# Design review: a helical minibinder against a methionine-rich protein from Hexamita inflata

The target is the programmed cell death protein-like protein from *Hexamita inflata*; the sequence used may be one domain of it. The binder is a minibinder of 64 residues whose two helices lie against the target. Structures and the direction of every change in binding alike come from computation, and no measurement has confirmed them.

Target sequence: MFNQGYGQMPGYGMPQMPGQGMPQMGMGMQQPMGMGMGMAQQSMNMAMGMANNMMGGMMGQVDPMAMARFNALDSDHSGTITVQEIQKAYQQFKFSAQSAKLLLQAVSDKTYIDAQTFPVFDQYIMSFYNVFMQCSMGQQTIQAPQVQQAVMMLNFKVQQPTLMALIQKYDSDHRGVEFGEFMSICAYLLITSKLMTKFDQKNSGILTLDMNGLQALGLWFL

Starting binder sequence: SREIKAEQAKFMIRILHNVFRELKSVGGSKKQINKIKKLFRKFVRFAKKFDDDFDAEAAFKLIA

Predicted complex (target, then binder):
Amino acid sequence: MFNQGYGQMPGYGMPQMPGQGMPQMGMGMQQPMGMGMGMAQQSMNMAMGMANNMMGGMMGQVDPMAMARFNALDSDHSGTITVQEIQKAYQQFKFSAQSAKLLLQAVSDKTYIDAQTFPVFDQYIMSFYNVFMQCSMGQQTIQAPQVQQAVMMLNFKVQQPTLMALIQKYDSDHRGVEFGEFMSICAYLLITSKLMTKFDQKNSGILTLDMNGLQALGLWFL
Amino acid sequence: SREIKAEQAKFMIRILHNVFRELKSVGGSKKQINKIKKLFRKFVRFAKKFDDDFDAEAAFKLIA
């Protein structure tokens, strides 16, 4: 599915999942026997694959596959990737313009992604794709239990009522969350995590805001 | 750049910590848990290498 309209999807080997693809967990159904261990093994295989892919970059190696993905997104060859280029690349997956802006803001202090910031962006896209493919079992959509599994695998800190509200917001046809809609949920969770880090300088886990602080924080969502 | 590598390492630390917790919760084998702990420690060292302000001691306590 994700190899259409974008050339090669992020992750390069988009017909395969990192590590080992596991069967769908059946989170919207009664869980099979051994589901907890199967899910943990699936998460472990994904994390080991991601760690192996990153190890070269940590040791100073250039990843030619990341370069190819950058060039594919940089459609006008400006050396930068804009919100519009992100949205266009993923709009066939129901990824909104606002979500593209939030994702860019989550990884960049500029209005664009350049070659220096692209590895962070690329890693998030690969992680979202790999987790989605693992939880969807190759299907085009995932349901709320699989979304909950996926955000847990990505270590997003979100309470279930908030996650359900996000699912309701982004599942546009109410037939399940497609990859672009999942990316939108992830983009929201990612920018809110960045804002928490940015404004909670004492690392207390609680923000105390006056009216101006609330207005300033709210501007990130316009 | 150095900041990008630090951010990547911290991202991987979060993923590996989640896997560690899942394995502990379901009674994963010592072999599985030790594999994840080894990778976790490696990325903690990367995060410290690329960000002098990263609290590696707090991170190591997460898998103690």

The site is mostly helical and strikingly rich in methionine. One stretch of the target runs from G36 to M59, a second includes V120, Q123 and Y124, and a third is the short segment M152 to N155. Binder helix 1 touches all three, with I4, F11, M12 and I15 among its contact residues. Helix 2 lies along the methionine stretch through L39, F43, F46 and F50. Each mutant below is compared with the template, meaning the best-ranked design so far.

## 1. K5H + I15M + N18L + I36Y

In the template, K5 lies on target M58, I15 on A47 and L154, and I36 on M44, while N18 hydrogen-bonds to the backbone of M152. The mutant with all four replacements ranks far worse, and the template stays. The model finds no reliable placement for it, so there are no new contacts to read. Losing the polar N18 may matter, but the four changes cannot be separated.

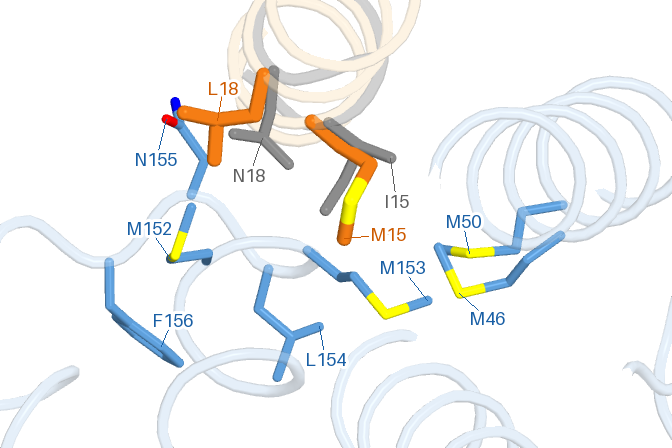
I15M and N18L, with old side chains in gray, new ones in orange and target residues including M50, M152, M153 and L154 in blue, the mutant laid onto the earlier pose. In every panel, a dashed line is a polar contact in that particular model; a bond that most other predictions lack is treated as absent in the text.

## 2. K42Y

K42, on helix 2, rests against target M55. Replacing it with tyrosine ranks far worse, and the template is unchanged. Binding is no longer modelled with confidence. This is a single replacement, so the drop belongs to it; the bulk of the aromatic ring is a possible cause.

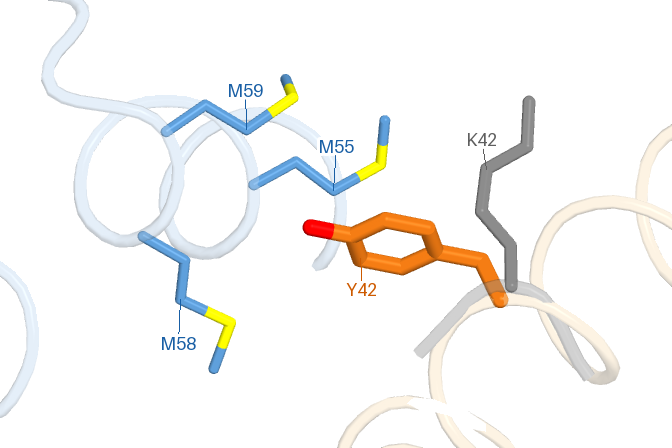
K42Y beside target residues M55, M58 and M59.

## 3. E7Q + F11M + E22Q + K35Q

On helix 1, E7 touches target V120, F11 meets M50, Q123 and Y124, and E22 hydrogen-bonds to S43. On helix 2, K35 lies on M44. This mutant ranks better and becomes the template. M11 now sits on Y124 and L154, and Q7 lies loosely near Y124 and the L154–F156 segment. Q22 keeps the bond to S43 and Q35 keeps M44, while R14 and I15 both reach M153. Three of the replacements remove a charge, which may suit such an apolar surface, but the gain belongs to the set.

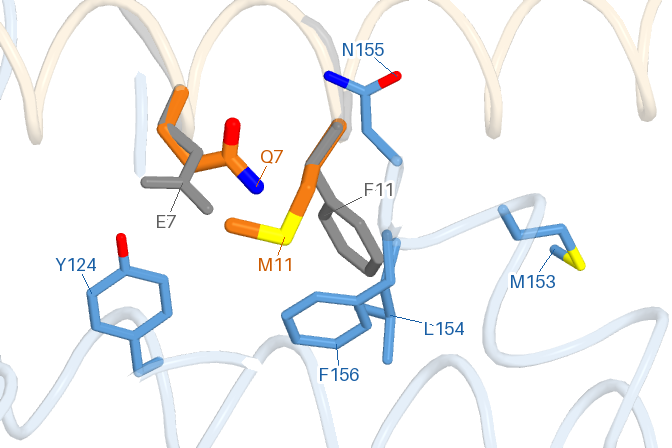
E7Q and F11M near target residues Y124, M153, L154, N155 and F156, the old binder laid onto the new pose.

## 4. M11Y + M12K

M11 contacts target Y124 and L154; its neighbor M12 is set among A47, M50, A51 and M54. The double mutant ranks far worse, so the template stands. No dependable pose comes out of the prediction. A lysine charge among those apolar side chains is a likely problem, though M11Y could share the blame.

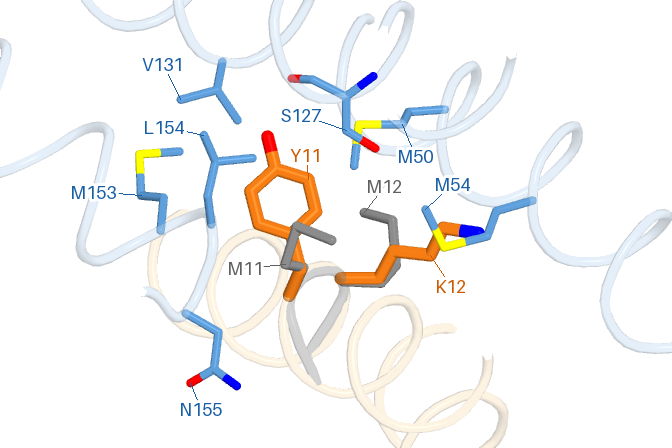
M11Y and M12K, laid onto the earlier pose, with target residues including M50, M54, M153 and L154.

## 5. K10R + G28D

Both positions are peripheral: K10 grazes target N155, and G28, in the loop, grazes M37. The mutant ranks worse, and the template is kept. Neither new residue holds a steady contact, and the whole pose shifts. I4 trades V120 for T117, Q8 loses M54, M11 loses L154, and F43 gains M58. The binder's unchanged R21 also ends up near target K157, where like charges may repel.

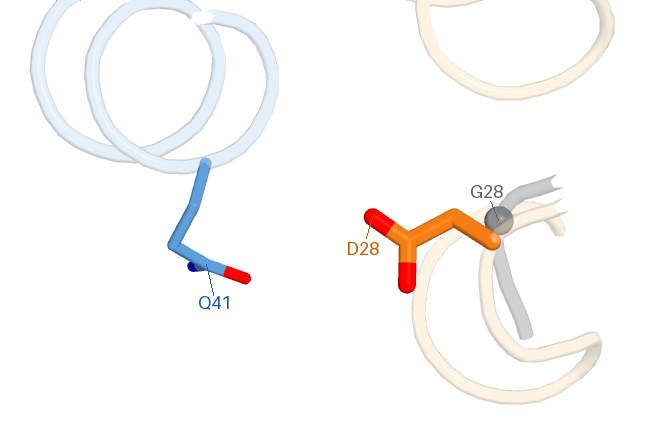
G28D and target residue Q41, the old binder laid onto the new pose.

## 6. F43I

F43 sits on target A51, M54 and M55 from helix 2. With isoleucine there, the mutant ranks level with the template, which is retained. I43 touches the same three residues. Small rearrangements follow on helix 1: Q7 bonds to Y124, for instance, while I15 loses M50 and M153. An apolar side chain seems to be enough here, aromatic or not.

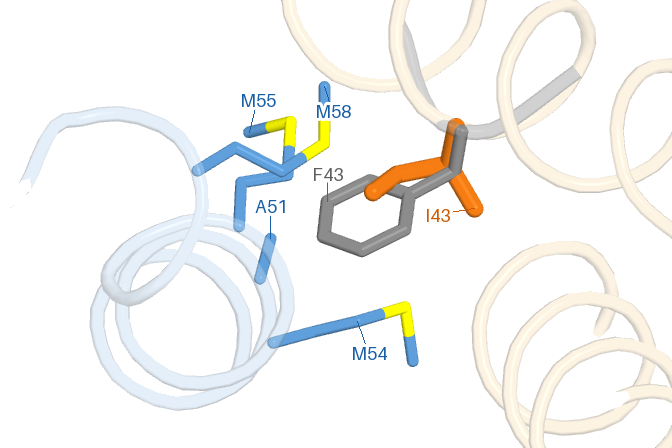
F43I against target residues A51, M54, M55 and M58.

## 7. E3L + M11R + L16T + Q35H

E3 and L16 have only light contact, with target T197 and A47 respectively. M11 lies on Y124 and L154, and Q35 on M44. The fourfold mutant ranks far worse, leaving the template in place. Its placement on the target cannot be trusted. Arginine brings a charge to the apolar spot M11 filled, a plausible but unisolated cause.

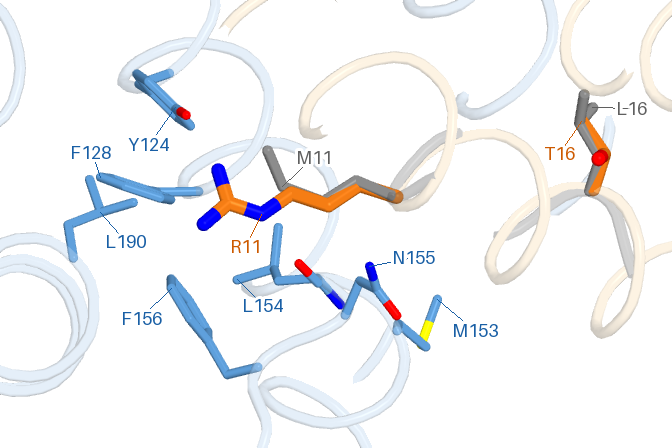
M11R and L16T, laid onto the earlier pose, with target residues including Y124, M153, L154 and L190.

## 8. L39I + F43E

These neighbors on helix 2 share target A51; L39 also touches M48, and F43 also touches M54 and M55. The mutant ranks far worse, and the template holds. The model loses confidence in the complex. Since F43I ranked level, the negative charge of F43E is the more suspect feature, but L39I changed at the same time.

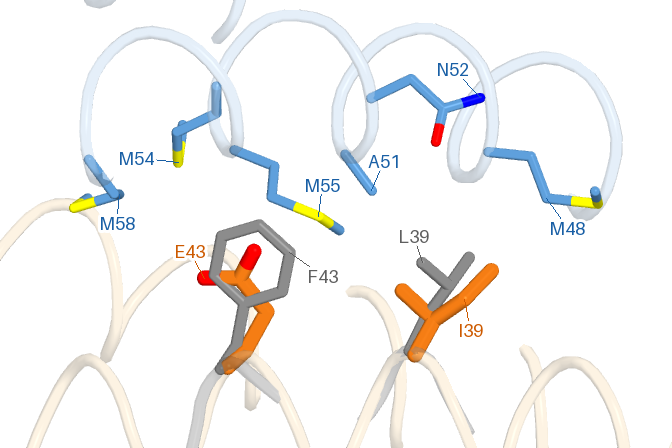
L39I and F43E, laid onto the earlier pose, with target residues including M48, A51, M54 and M55.

## 9. G27L

G27 is in the loop between the helices and only brushes target M37. Its replacement by leucine ranks worse, so the template remains. L27 still just brushes M37, and the one recorded loss is farther away, where I15 gives up M153. These contacts do not really explain the result.

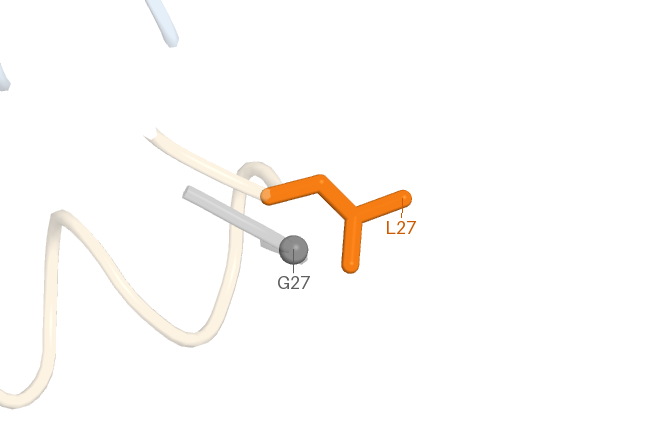
G27L in the loop, with no target residue close enough to be drawn.

## 10. K5I + Q7R + I15F + F46M

K5 lies on target M58, and Q7 has loose contact around Y124 and L154. I15 reaches M50, V131 and M153, and F46 covers M55, M58 and M59. Together the replacements rank far worse, and the template carries on. No credible pose is predicted. Phenylalanine is bulkier than the isoleucine it replaces at 15, which may hurt, but nothing isolates it.

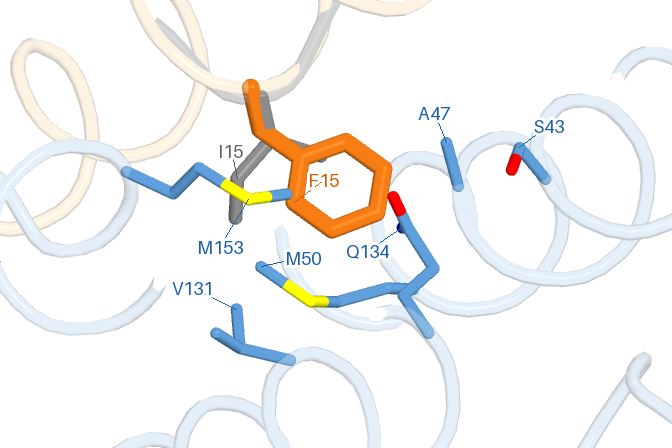
I15F, laid onto the earlier pose, with target residues including A47, M50, V131 and M153.

## 11. R14N

R14, on helix 1, lies against target M152, M153 and N155 and hydrogen-bonds to N155. The asparagine mutant ranks better and is the new template. N14 hydrogen-bonds to the backbone of M152 and M153 and still touches M153; elsewhere, F46 loses M59. A smaller, uncharged side chain that can still hydrogen-bond probably suits this segment better.

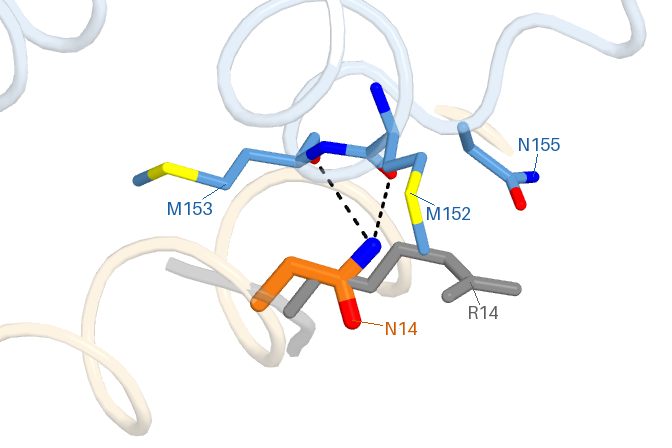
R14N beside target residues M152, M153 and N155.

## 12. Q8Y + I15L + Q22Y + L39Y

Q8 touches target M54 and Q123, and I15 touches M50 and V131. Q22 lies on M35 and bonds to S43, while L39 covers M48 and A51. The mutant ranks far worse, and the template stays. The new residues do make contacts: Y8 with V107 and V120, L15 with A47, M50 and N155, Y22 with M39 and A40, and Y39 with N52 and M55 as well as L39's old partners. Y8 also hydrogen-bonds to the backbone of V107, Y22 to that of M35 and G36, and Y39 to N52. But the pose shifts, and I4 loses V120, M11 loses L154 and M12 loses A47. Three bulky tyrosines may force that shift.

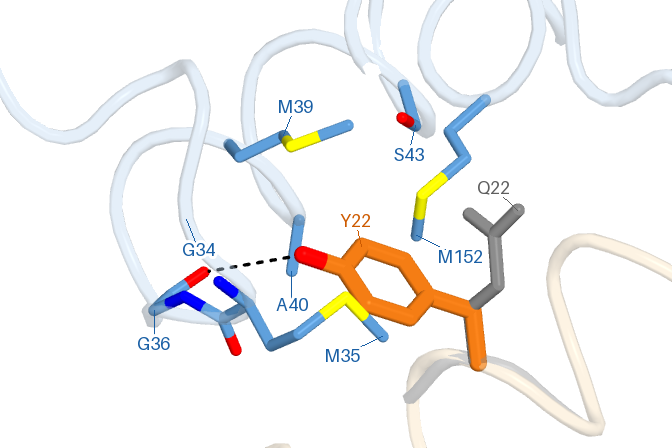
Q22Y with target residues including M35, G36, M39 and S43, the old binder laid onto the new pose.

## 13. N14R + Q35E

N14 hydrogen-bonds to the backbone of target M152 and M153, and Q35 rests on M44. This pair ranks far worse, so the template is not replaced. R14 bonds to the backbone of M152 and to N155 itself, and E35 stays on M44. F46 regains M59, but N18 loses M153. Both replacements add charge, a possible cause that cannot be assigned to either one.

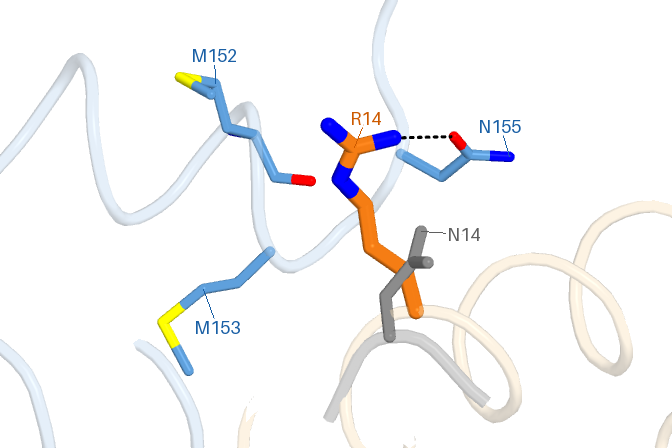
N14R beside target residues M152, M153 and N155.

## 14. K42R

K42 lies on target M55. The arginine mutant ranks about the same, and the template is kept. R42 also lies on M55. The positive charge is conserved, which fits the lack of change.

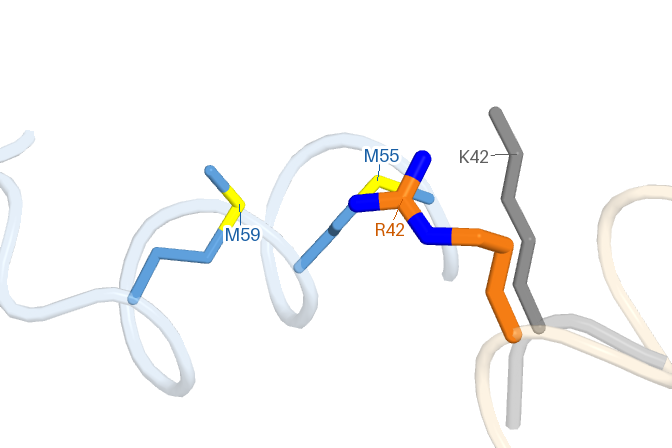
K42R beside target residues M55 and M59.

## 15. Q7E + M11P + N14R + G28A

Q7 now hydrogen-bonds to target N155, and M11 sits on Y124 and L154. N14 holds the backbone of M152 and M153, and G28 grazes M37. The combination ranks far worse, and the template survives. The prediction gives no firm pose. Proline is a poor fit within a helix, so M11P is a natural suspect, though only one of four.

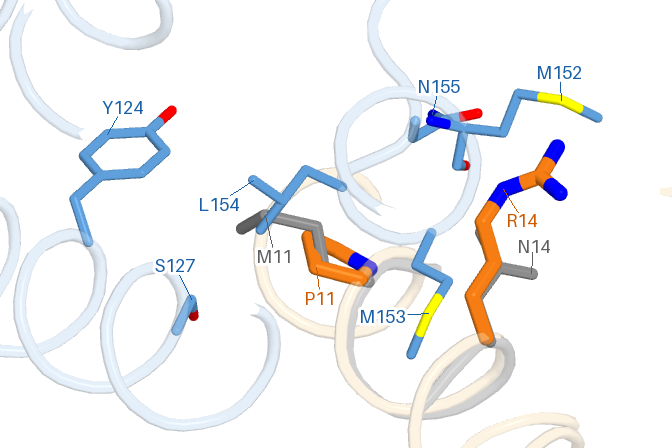
M11P and N14R, laid onto the earlier pose, with target residues including Y124, M152, M153 and L154.

## 16. Q32A

Q32, at the start of helix 2, hydrogen-bonds to target Q41 and touches M44. Its alanine mutant ranks on a par with the template, which stays. A32 still touches M44 but loses the bond to Q41, and Q7 picks up Y124. That polar bond appears to add little to predicted binding.

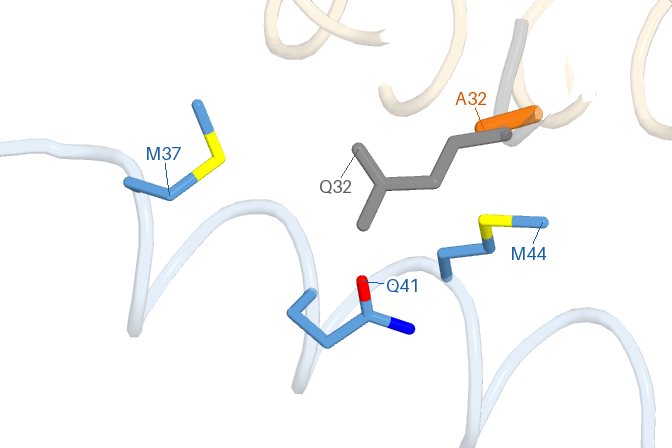
Q32A beside target residues M37, Q41 and M44.

## 17. Q8L + F54Y

Q8 contacts target M54 and Q123, whereas F54 has no steady contact with the target. The double mutant ranks better and becomes the template. L8 keeps both partners and adds Y124, I4 also reaches Y124, and F46 regains M59. Y54 remains without a steady contact. Apolar leucine plausibly suits M54 and Y124, although F54Y has not been tested apart from it.

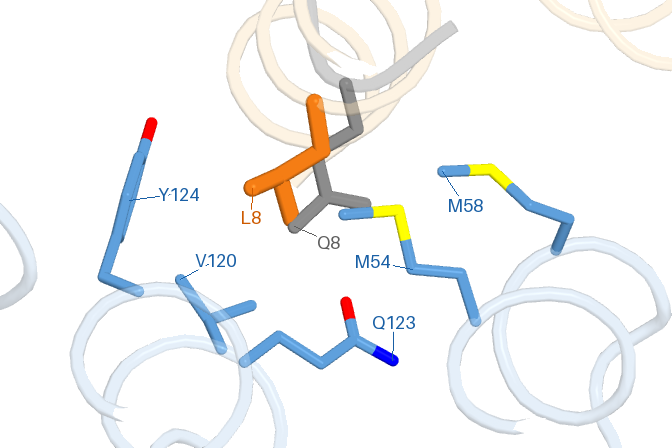
Q8L with target residues including M54, V120, Q123 and Y124.

## 18. M11F

M11 touches target Y124 and L154. Phenylalanine, the starting residue here, ranks far worse when put back, and the template stands. F11 meets M50, M54, Q123 and Y124 but misses L154. L8 gains V120 and I15 gains L154, while I4 loses Y124, Q7 loses its bond to Y124, and N14 keeps the backbone of M152 but not M153. The larger, stiffer ring may disturb its neighbors.

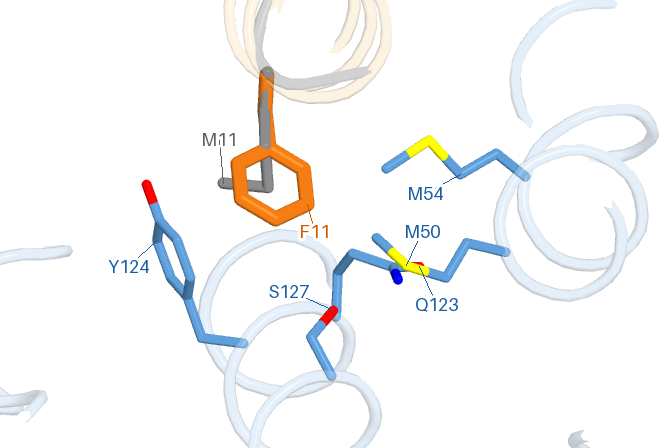
M11F with target residues including M50, M54, Q123 and Y124, the old binder laid onto the new pose.

## The best design

The Q8L + F54Y mutant is the best overall. Relative to the start it carries E7Q, Q8L, F11M, R14N, E22Q, K35Q and F54Y. It ranks far better than the start, with a confidently predicted interface.

Final binder sequence: SREIKAQLAKMMINILHNVFRQLKSVGGSKKQINQIKKLFRKFVRFAKKFDDDYDAEAAFKLIA

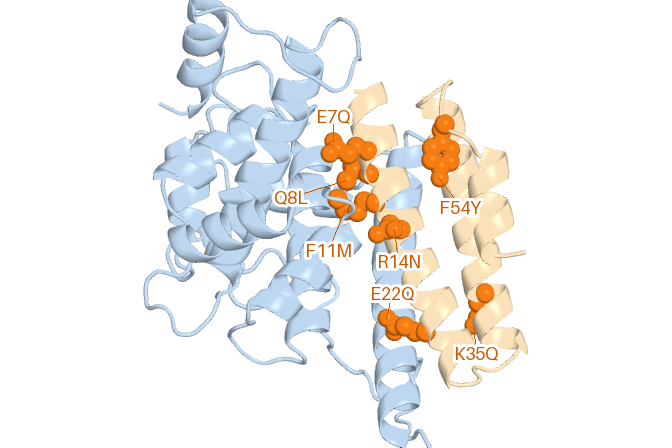
The whole final complex, target in pale blue and binder in pale orange, with side chains that differ from the start as orange spheres.

## What this target wants from a binder

The predictions favor an apolar face on helix 1, with I4, L8, M11, M12 and I15 set against the target's methionines, V120, Y124 and L154. Position 11 has the clearest preference: methionine outranks phenylalanine in a direct swap, and tyrosine, arginine and proline all failed in combinations. Leucine at 8 looks favorable, though it arrived with F54Y. No replacement of I15 helped, but each came with others.

Beside that face, small neutral polar groups do well. Asparagine at 14 is favored over arginine by a direct swap and hydrogen-bonds to the backbone of M152 and M153. Glutamine at 7, 22 and 35 belongs to a favorable set, without proof for any one position.

Helix 2 needs apolar cover over M48 to M59 from L39, F43, F46 and F50. Position 43 accepts phenylalanine or isoleucine; glutamate there failed alongside L39I. Position 42 accepts lysine or arginine but not tyrosine, and position 32 tolerates alanine.

The predictions advise against leucine at G27, and they give reason for caution about new charges on the apolar face and bulky aromatics on helix 1. More contacts do not guarantee a better rank: the tyrosine-rich mutant and M11F both gained some and still ranked far worse.